The target was a probable ferredoxin from Blastopirellula, or possibly one domain of that protein. Its binding site combined strands and loops, and the starting binder was a 71-residue minibinder with three helices.

Target sequence: MPNWVRVAAISEVPADGGLERVVAGRIIGLFCVDDRYFAIDGICAHQGGPVGKGGICGAIVTCPWHGWQYDVTSGKHELSEIRQQTFPVERRGDDLFVDMEERS

Starting binder: NPYLFEFLKKLLEILKMDISKEEKKELLREIQKTYVEVIREYVRNGGDYEIYKKVDDEATKAMRELERQLQ

Computed backbone of the complex, before any changes:
């Protein structure tokens, strides 16, 4: 059963980086790519850096600590099997909602 | 949460140590092994985001300086 939570206004999401939000006991990074919105785990799976507020180029976010790069649309790290968890995002008017339902 | 501050304390100690680059890299790897879970546990248990943010901002500064030393 989905758990949709309002996380931000669309205007709050930077064009060139992530917006960090605490949602349902987790830190989430929100990103805009080609007028679409994506949410990933904001804590870098590599070593805990704040990837949720990393700089983004196209769909690729760069963690500020060690420069690990993830595709925000899929959570994939290009050079390993490591992935950031992703979360469904819905735009509802000028607001963004994220489905925080656990799927494990 | 004492574990958040403990990570930052250890990171700052490594930064100041007069030891080789390779020794610093090894110590850094050791303290980072558990930090992801420390953050996740803190936030999961309702920890104050502003406290996390302050610790993380300082840790990021220290990480940037340490990466510069290790080049």
């Amino acid at each position: 059963m989905p758990n949709w939570v309002r996380v931000a206004a669309i205007s709050e999401v930077p064009a060139d980086g992530g917006l960090e939000r605490v949602v349902a006991g987790r830190i989430i990074g929100l990103f805009c790519v080609d007028d679409r919105y994506f949410a990933i785990d904001g804590i870098c799976a590599h070593q805990g850096g704040p990837v949720g507020k990393g700089g983004i180029c196209g769909a690729i976010v760069t963690c500020p600590w060690h420069g690990w790069q993830y595709d925000v649309t899929s959570g994939k790290h290009e050079l390993s099997e490591i992935r950031q968890q992703t979360f469904p995002v819905e735009r509802r008017g000028d607001d963004l909602f994220v489905d925080m339902e656990e799927r494990s | 949460n004492p574990y958040l501050f403990e990570f930052l304390k250890k990171l700052l100690e490594i930064l100041k140590m007069d030891i080789s680059k390779e020794e610093k890299k090894e110590l850094l790897r050791e303290i980072q092994k558990t930090y992801v879970e420390v953050i996740r546990e803190y936030v999961r248990n309702g920890g104050d985001y502003e406290i996390y943010k302050k610790v993380d901002d300082e840790a990021t500064k220290a990480m940037r300086e340490l990466e510069r030393q290790l080049q």

The target's strands supplied E20, V22, R26, I27 and D41 to the site, while its loops supplied residues including G25, I43, Q47, G48, P50, K53, W65 and H66. All structures and effects on binding described here were computed, and none was measured in a laboratory. Each mutant was compared with the parent sequence, meaning the best design up to that point, and replaced it only if predicted to be better.

## Mutant 1: A59Y

With A59Y, affinity for the target was predicted to decrease. Binder A59, in helix 3, had only grazed target W65, and the tyrosine mutant could not be placed on the target with confidence. The large ring may have lacked room beside the tryptophan.

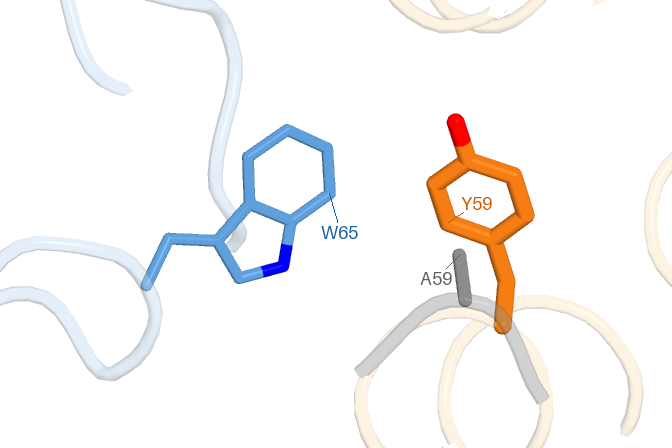
The A59Y mutation beside target W65, with the old side chain in gray, the new one in orange and the target residue in blue. Dashes in these pictures mark polar contacts in a single prediction; a bond that most other predictions lack is treated as absent in the text.

## Mutant 2: R44Y+Y49R

Predicted binding by R44Y+Y49R trailed far behind that of the parent sequence. Binder R44 had lain at the edge of contact with target G25, whereas Y49 had hydrogen-bonded to target E20 and rested against E20 and V22. The mutant gave no reliable complex. Losing the tyrosine seemed the likelier cause, although the mutations were not tested apart.

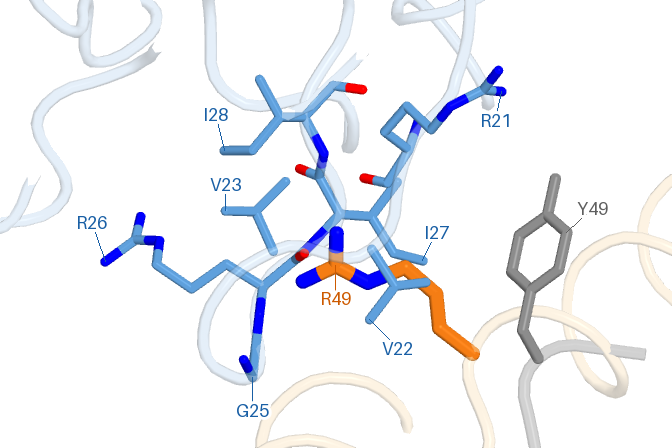
Y49R, laid onto the parent's pose, with target R21, V22, V23, G25, R26, I27 and I28.

## Mutant 3: F7I

F7I was predicted to be neutral for binding and was not kept. In helix 1, binder F7 had leaned against target W65, while isoleucine made no lasting contact. Other contacts shifted in both directions, suggesting that the interface could adjust to the missing ring.

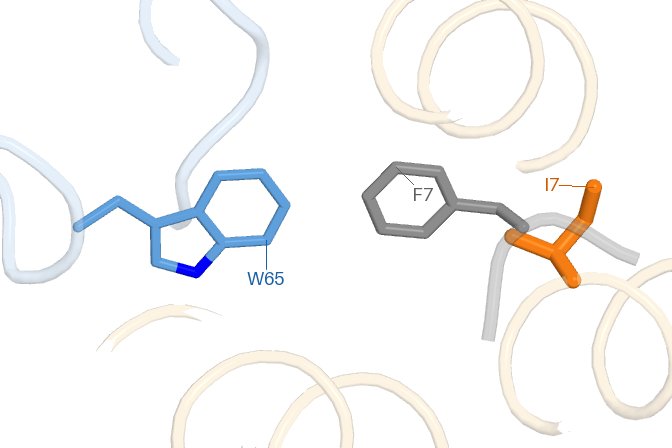
F7I with target W65.

## Mutant 4: K54E

K54E performed worse than the parent sequence in the predictions. Binder K54, in helix 3, had no persistent partner on the target, yet the mutant lacked a dependable binding pose. The contacts did not explain the cost of this charge reversal.

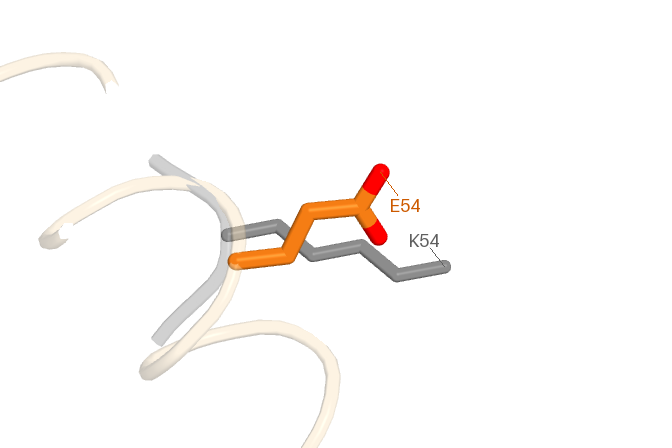
K54E, with no target residue near enough to be drawn.

## Mutant 5: Q32E+E67N

With Q32E+E67N, affinity was expected to increase, and this mutant became the parent sequence. Binder E32 retained the glutamine's packing against target Q47 and added a hydrogen bond to target H66. Binder E67 had only brushed target W65 and H66, whereas N67 hydrogen-bonded to the W65 backbone.

A carboxylate can accept a hydrogen bond from histidine, and an amide can pair with exposed backbone. Either mutation or both may therefore have helped, despite binder M63 losing contact with target H66.

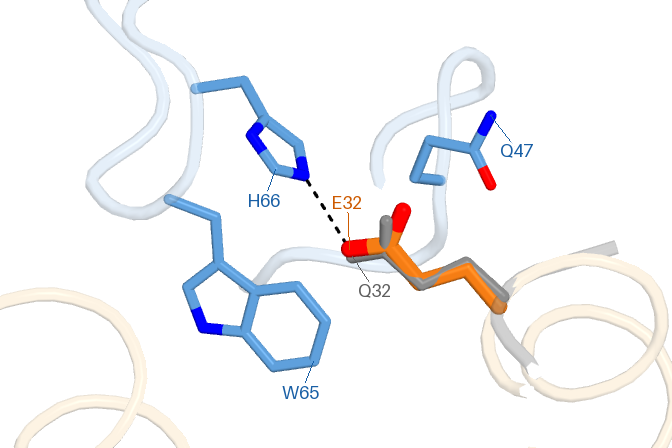
Q32E with target Q47, W65 and H66.

## Mutant 6: D56S

Computed binding by D56S surpassed that of the parent sequence, and the mutation was carried forward. Binder D56 had pressed against target P50 and formed a salt bridge with target K53. Serine gave up the bridge and scarcely reached P50, while binder Y35 gained contact with target G48.

Burying a carboxylate near proline costs it favorable contact with water, so a small, neutral side chain may have fitted better. A salt bridge does not always repay that cost.

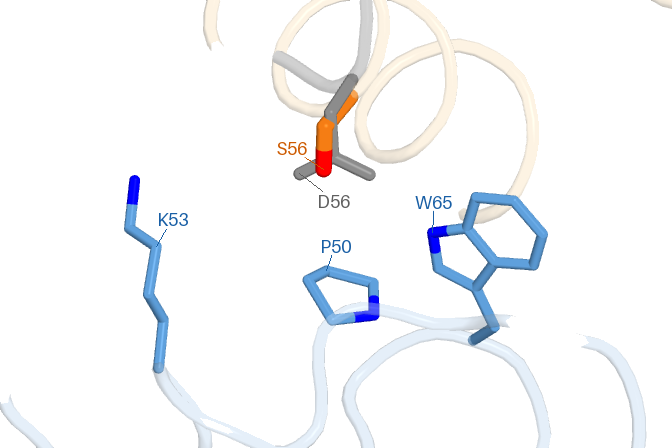
D56S with target P50, K53 and W65.

## Mutant 7: Y49L+A59L

Y49L+A59L was predicted to be unfavorable for binding. Binder L49 still met target V22 but lost the tyrosine's packing and hydrogen bond with E20. Binder L59 lay against target W65, as alanine did in this parent. The missing hydroxyl offered a plausible explanation, though added bulk at position 59 could also have mattered.

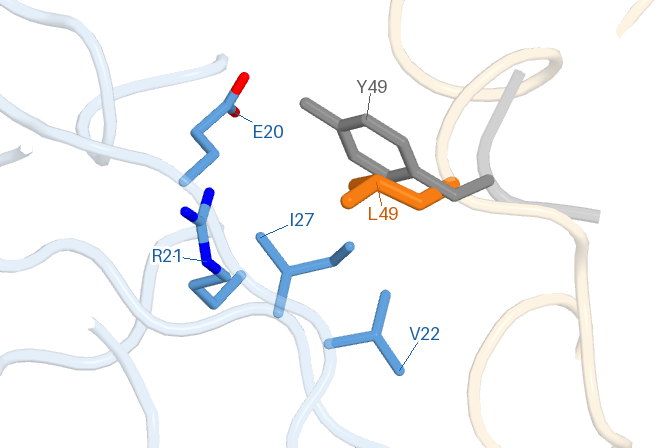
Y49L with target E20, R21, V22 and I27.

## Mutant 8: R29N+K33Y

In the modelled complex, R29N+K33Y performed on par with the parent sequence, which was retained. Binder N29 formed a hydrogen bond to target Q47 where arginine had made no regular contact. Binder Y33 lost the lysine's faint contact with the same glutamine. The effects may have been small, or may have cancelled.

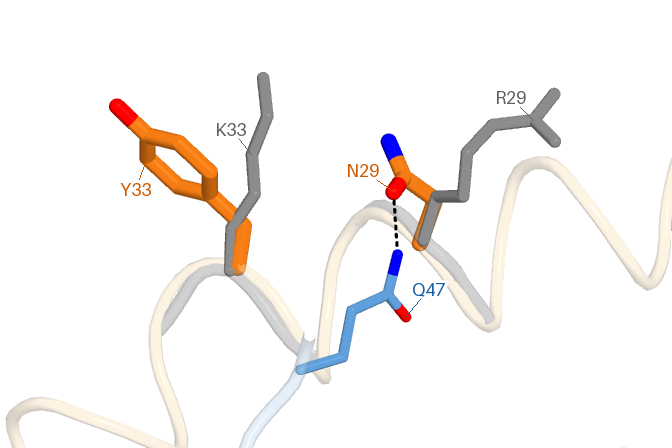
R29N+K33Y with target Q47.

## Mutant 9: V43Y

With V43Y, predicted affinity fell. Binder V43, in helix 2, had nestled against target G25, R26 and I27. Tyrosine kept I27 and reached V22 but left G25 and R26. A compact side chain apparently suited this surface better than a long aromatic one.

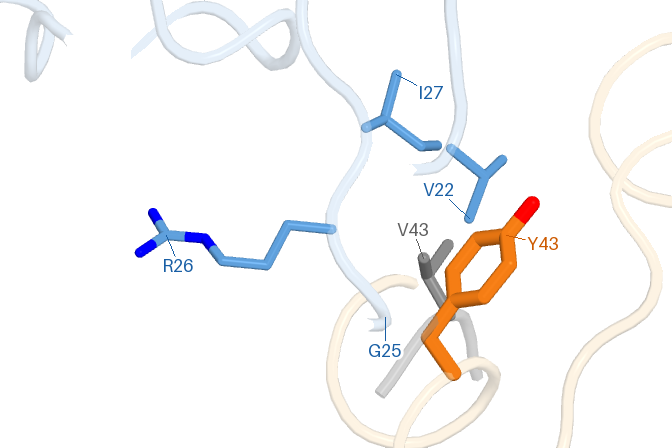
V43Y with target V22, G25, R26 and I27.

## Mutant 10: K53Y+S56R

Modelled binding by K53Y+S56R trailed that of the parent sequence. Binder K53 had sat near the like-charged target K53, whereas tyrosine contacted target R21 and V22 and hydrogen-bonded to the V22 backbone. Binder R56, replacing a barely engaged serine, formed a salt bridge with target E20, bonded to the backbone of G48 and G49, and lay against P50.

Meanwhile, binder Y35, V36 and V43 lost contact with target G48, Q47 and R26, respectively. The larger side chains may have won their new contacts at the expense of the fit of helix 2.

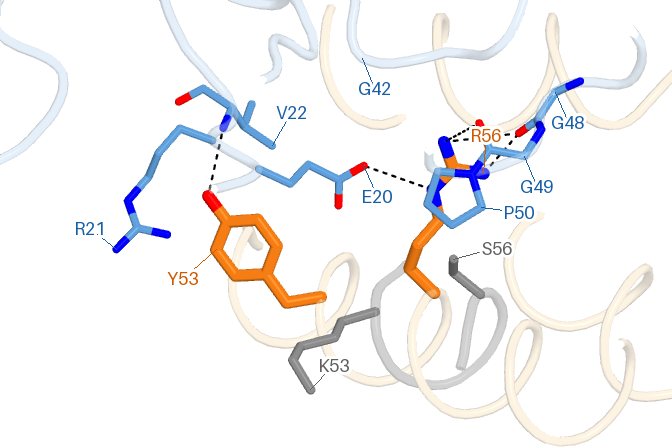
K53Y+S56R with target E20, R21, V22, G42, G48, G49 and P50.

## Mutant 11: F7I

F7I, made this time in the updated parent sequence, was computed to be neutral for binding and was set aside. Binder position 7 again lost contact with target W65, amid gains and losses elsewhere. The phenylalanine thus appeared replaceable in both backgrounds.

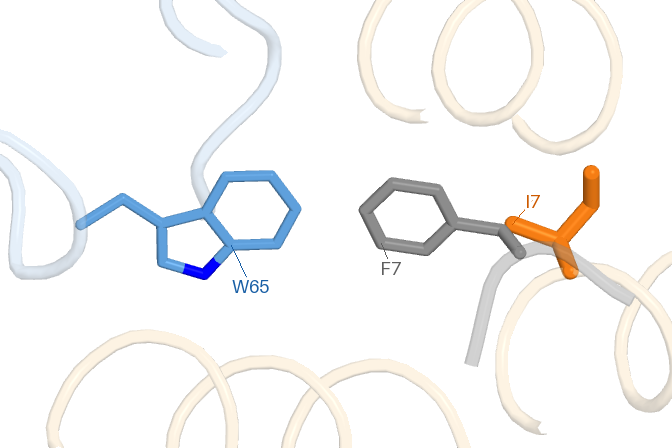
F7I beside target W65.

## Mutant 12: Y35R+Y49H

Against the target, Y35R+Y49H was predicted to perform far worse than the parent sequence. Binder R35 kept the tyrosine's contact with target W65 but lost G48. Binder H49 kept target V22 but lost E20, including the hydrogen bond. Weakening separate parts of the interface together may explain the large drop.

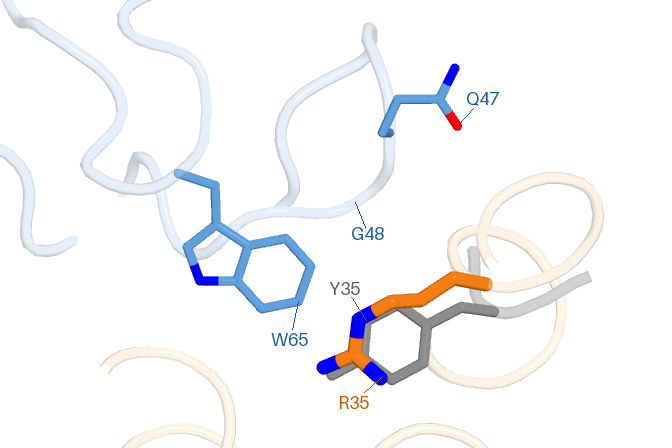
Y35R with target Q47, G48 and W65.

## Mutant 13: E32N+S56E

With E32N+S56E, affinity was expected to decrease. The shorter binder N32 hydrogen-bonded to target Q47 but gave up the glutamate's bond and packing with H66. Binder E56 restored packing against target P50 and the salt bridge to target K53, while bringing negative charge near target E20. Either the lost histidine contact or this repulsion could have been responsible.

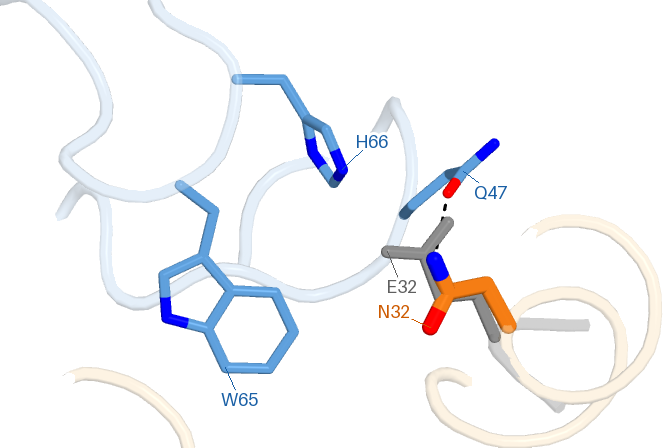
E32N with target Q47, W65 and H66.

## Mutant 14: N1Q+R29D

Predicted binding by N1Q+R29D exceeded that of the parent sequence, and both mutations were kept. Binder position 1 had no stable target contact before or after. Unlike arginine, binder D29 hydrogen-bonded to target Q47, and binder E32, V36 and Y49 gained contacts with target W65, G48 and I27, respectively.

Aspartate is a good acceptor for a glutamine amide. However, N29 had also bonded to target Q47 in mutant 8 without a net gain, so that bond was not a sure explanation, and neither mutation was tested alone.

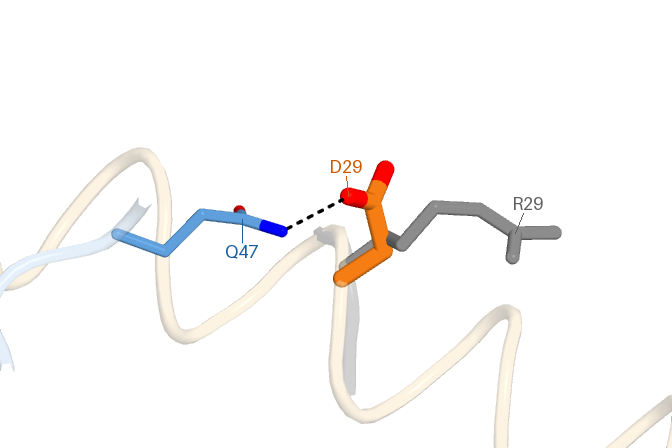
R29D with target Q47.

## Mutant 15: K33G+Y52F

K33G+Y52F was unfavorable for predicted binding. Binder F52 stayed against target I27 but lacked the hydroxyl through which Y52 had bonded to target E20. Binder position 33 remained marginal to target Q47, although glycine tends to destabilize helices, and the nearby bond from binder D29 to Q47 disappeared. Both mutations may have contributed.

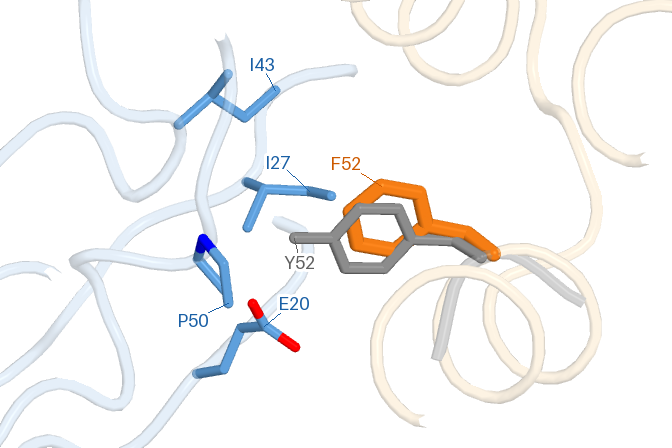
Y52F with target E20, I27, I43 and P50.

## Mutant 16: Y49H

Y49H performed worse than the parent sequence in the computed comparison. Binder Y49 had spanned target E20, V22 and I27 and hydrogen-bonded to E20, whereas histidine retained only V22. This mutant isolated position 49 and suggested that the reach of tyrosine's ring and hydroxyl mattered, consistent with the earlier mutants there.

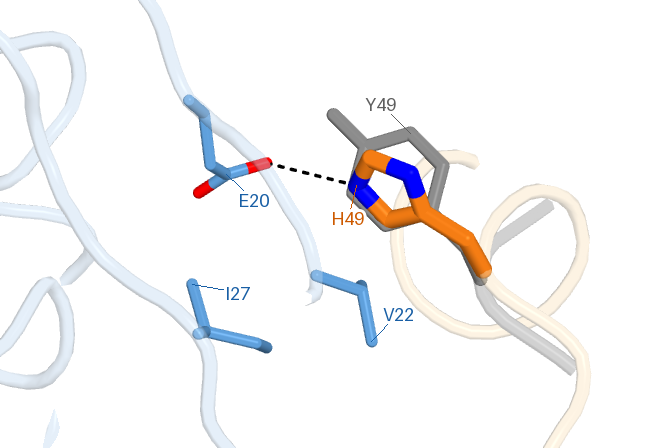
Y49H with target E20, V22 and I27.

## Mutant 17: A62I

With A62I, predicted affinity rose, and the mutant became the parent sequence. Neither side chain at binder position 62 made sustained contact with the target, and binder E32 lost its contact with target W65. The contacts did not account for the gain, although isoleucine might have improved packing within the binder.

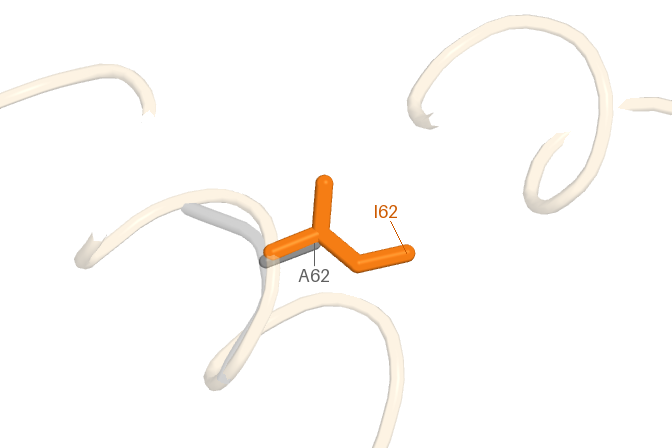
A62I, with no target residue close enough to be shown.

## Mutant 18: R40Q+Y49N

Predicted binding by R40Q+Y49N fell short of that of the parent sequence. Binder R40 had formed a salt bridge with target D41, lain against I43 and hydrogen-bonded to its backbone. The shorter, uncharged glutamine only skimmed I43. Binder N49 kept target V22 but lost E20 and I27. Both mutations removed polar and packing contacts, so their shares could not be separated.

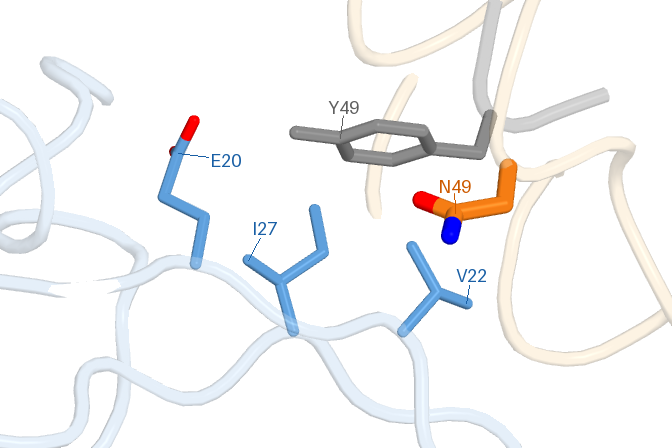
Y49N with target E20, V22 and I27.

## The resulting design

The best design carried N1Q+R29D+Q32E+D56S+A62I+E67N. It was predicted to bind far better than the starting binder, and its interface was modelled with confidence.

Final binder: QPYLFEFLKKLLEILKMDISKEEKKELLDEIEKTYVEVIREYVRNGGDYEIYKKVSDEATKIMRELNRQLQ

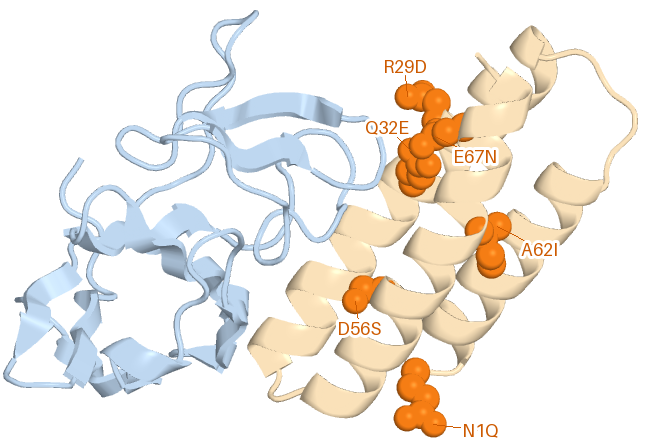
The final complex, with the target in pale blue, the binder in pale orange and side chains that differ from the start as orange spheres.

## What the target wanted from a binder

At the target's strands, the predictions favored tyrosines at binder positions 49 and 52, with hydroxyls bonded to target E20 and rings covering the hydrophobic surface of V22 and I27. The evidence was strongest for Y49, since every mutant that replaced it fared worse. They also favored compact valine at binder position 43 and, less certainly, arginine at 40 opposite target D41.

At the loops, the favored design offered hydrogen-bonding side chains: binder D29 and E32 toward target Q47, E32 toward H66, and N67 toward the W65 backbone. Each arrived in a double mutant, so its individual worth remained uncertain. Binder Y35, A59, T60 and M63 surrounded target W65, while the ring of binder F7 appeared dispensable. Single mutations supported small, neutral serine at binder position 56 and isoleucine at 62, away from direct contact.

The predictions argued against bulky side chains at binder positions 43 and 59, charged ones at 56 and glutamate at 54. Double mutants also cast doubt on asparagine at 32, glycine at 33 and arginine at 35. Overall, they favored preserving the close fit across strands and loops over simply adding salt bridges.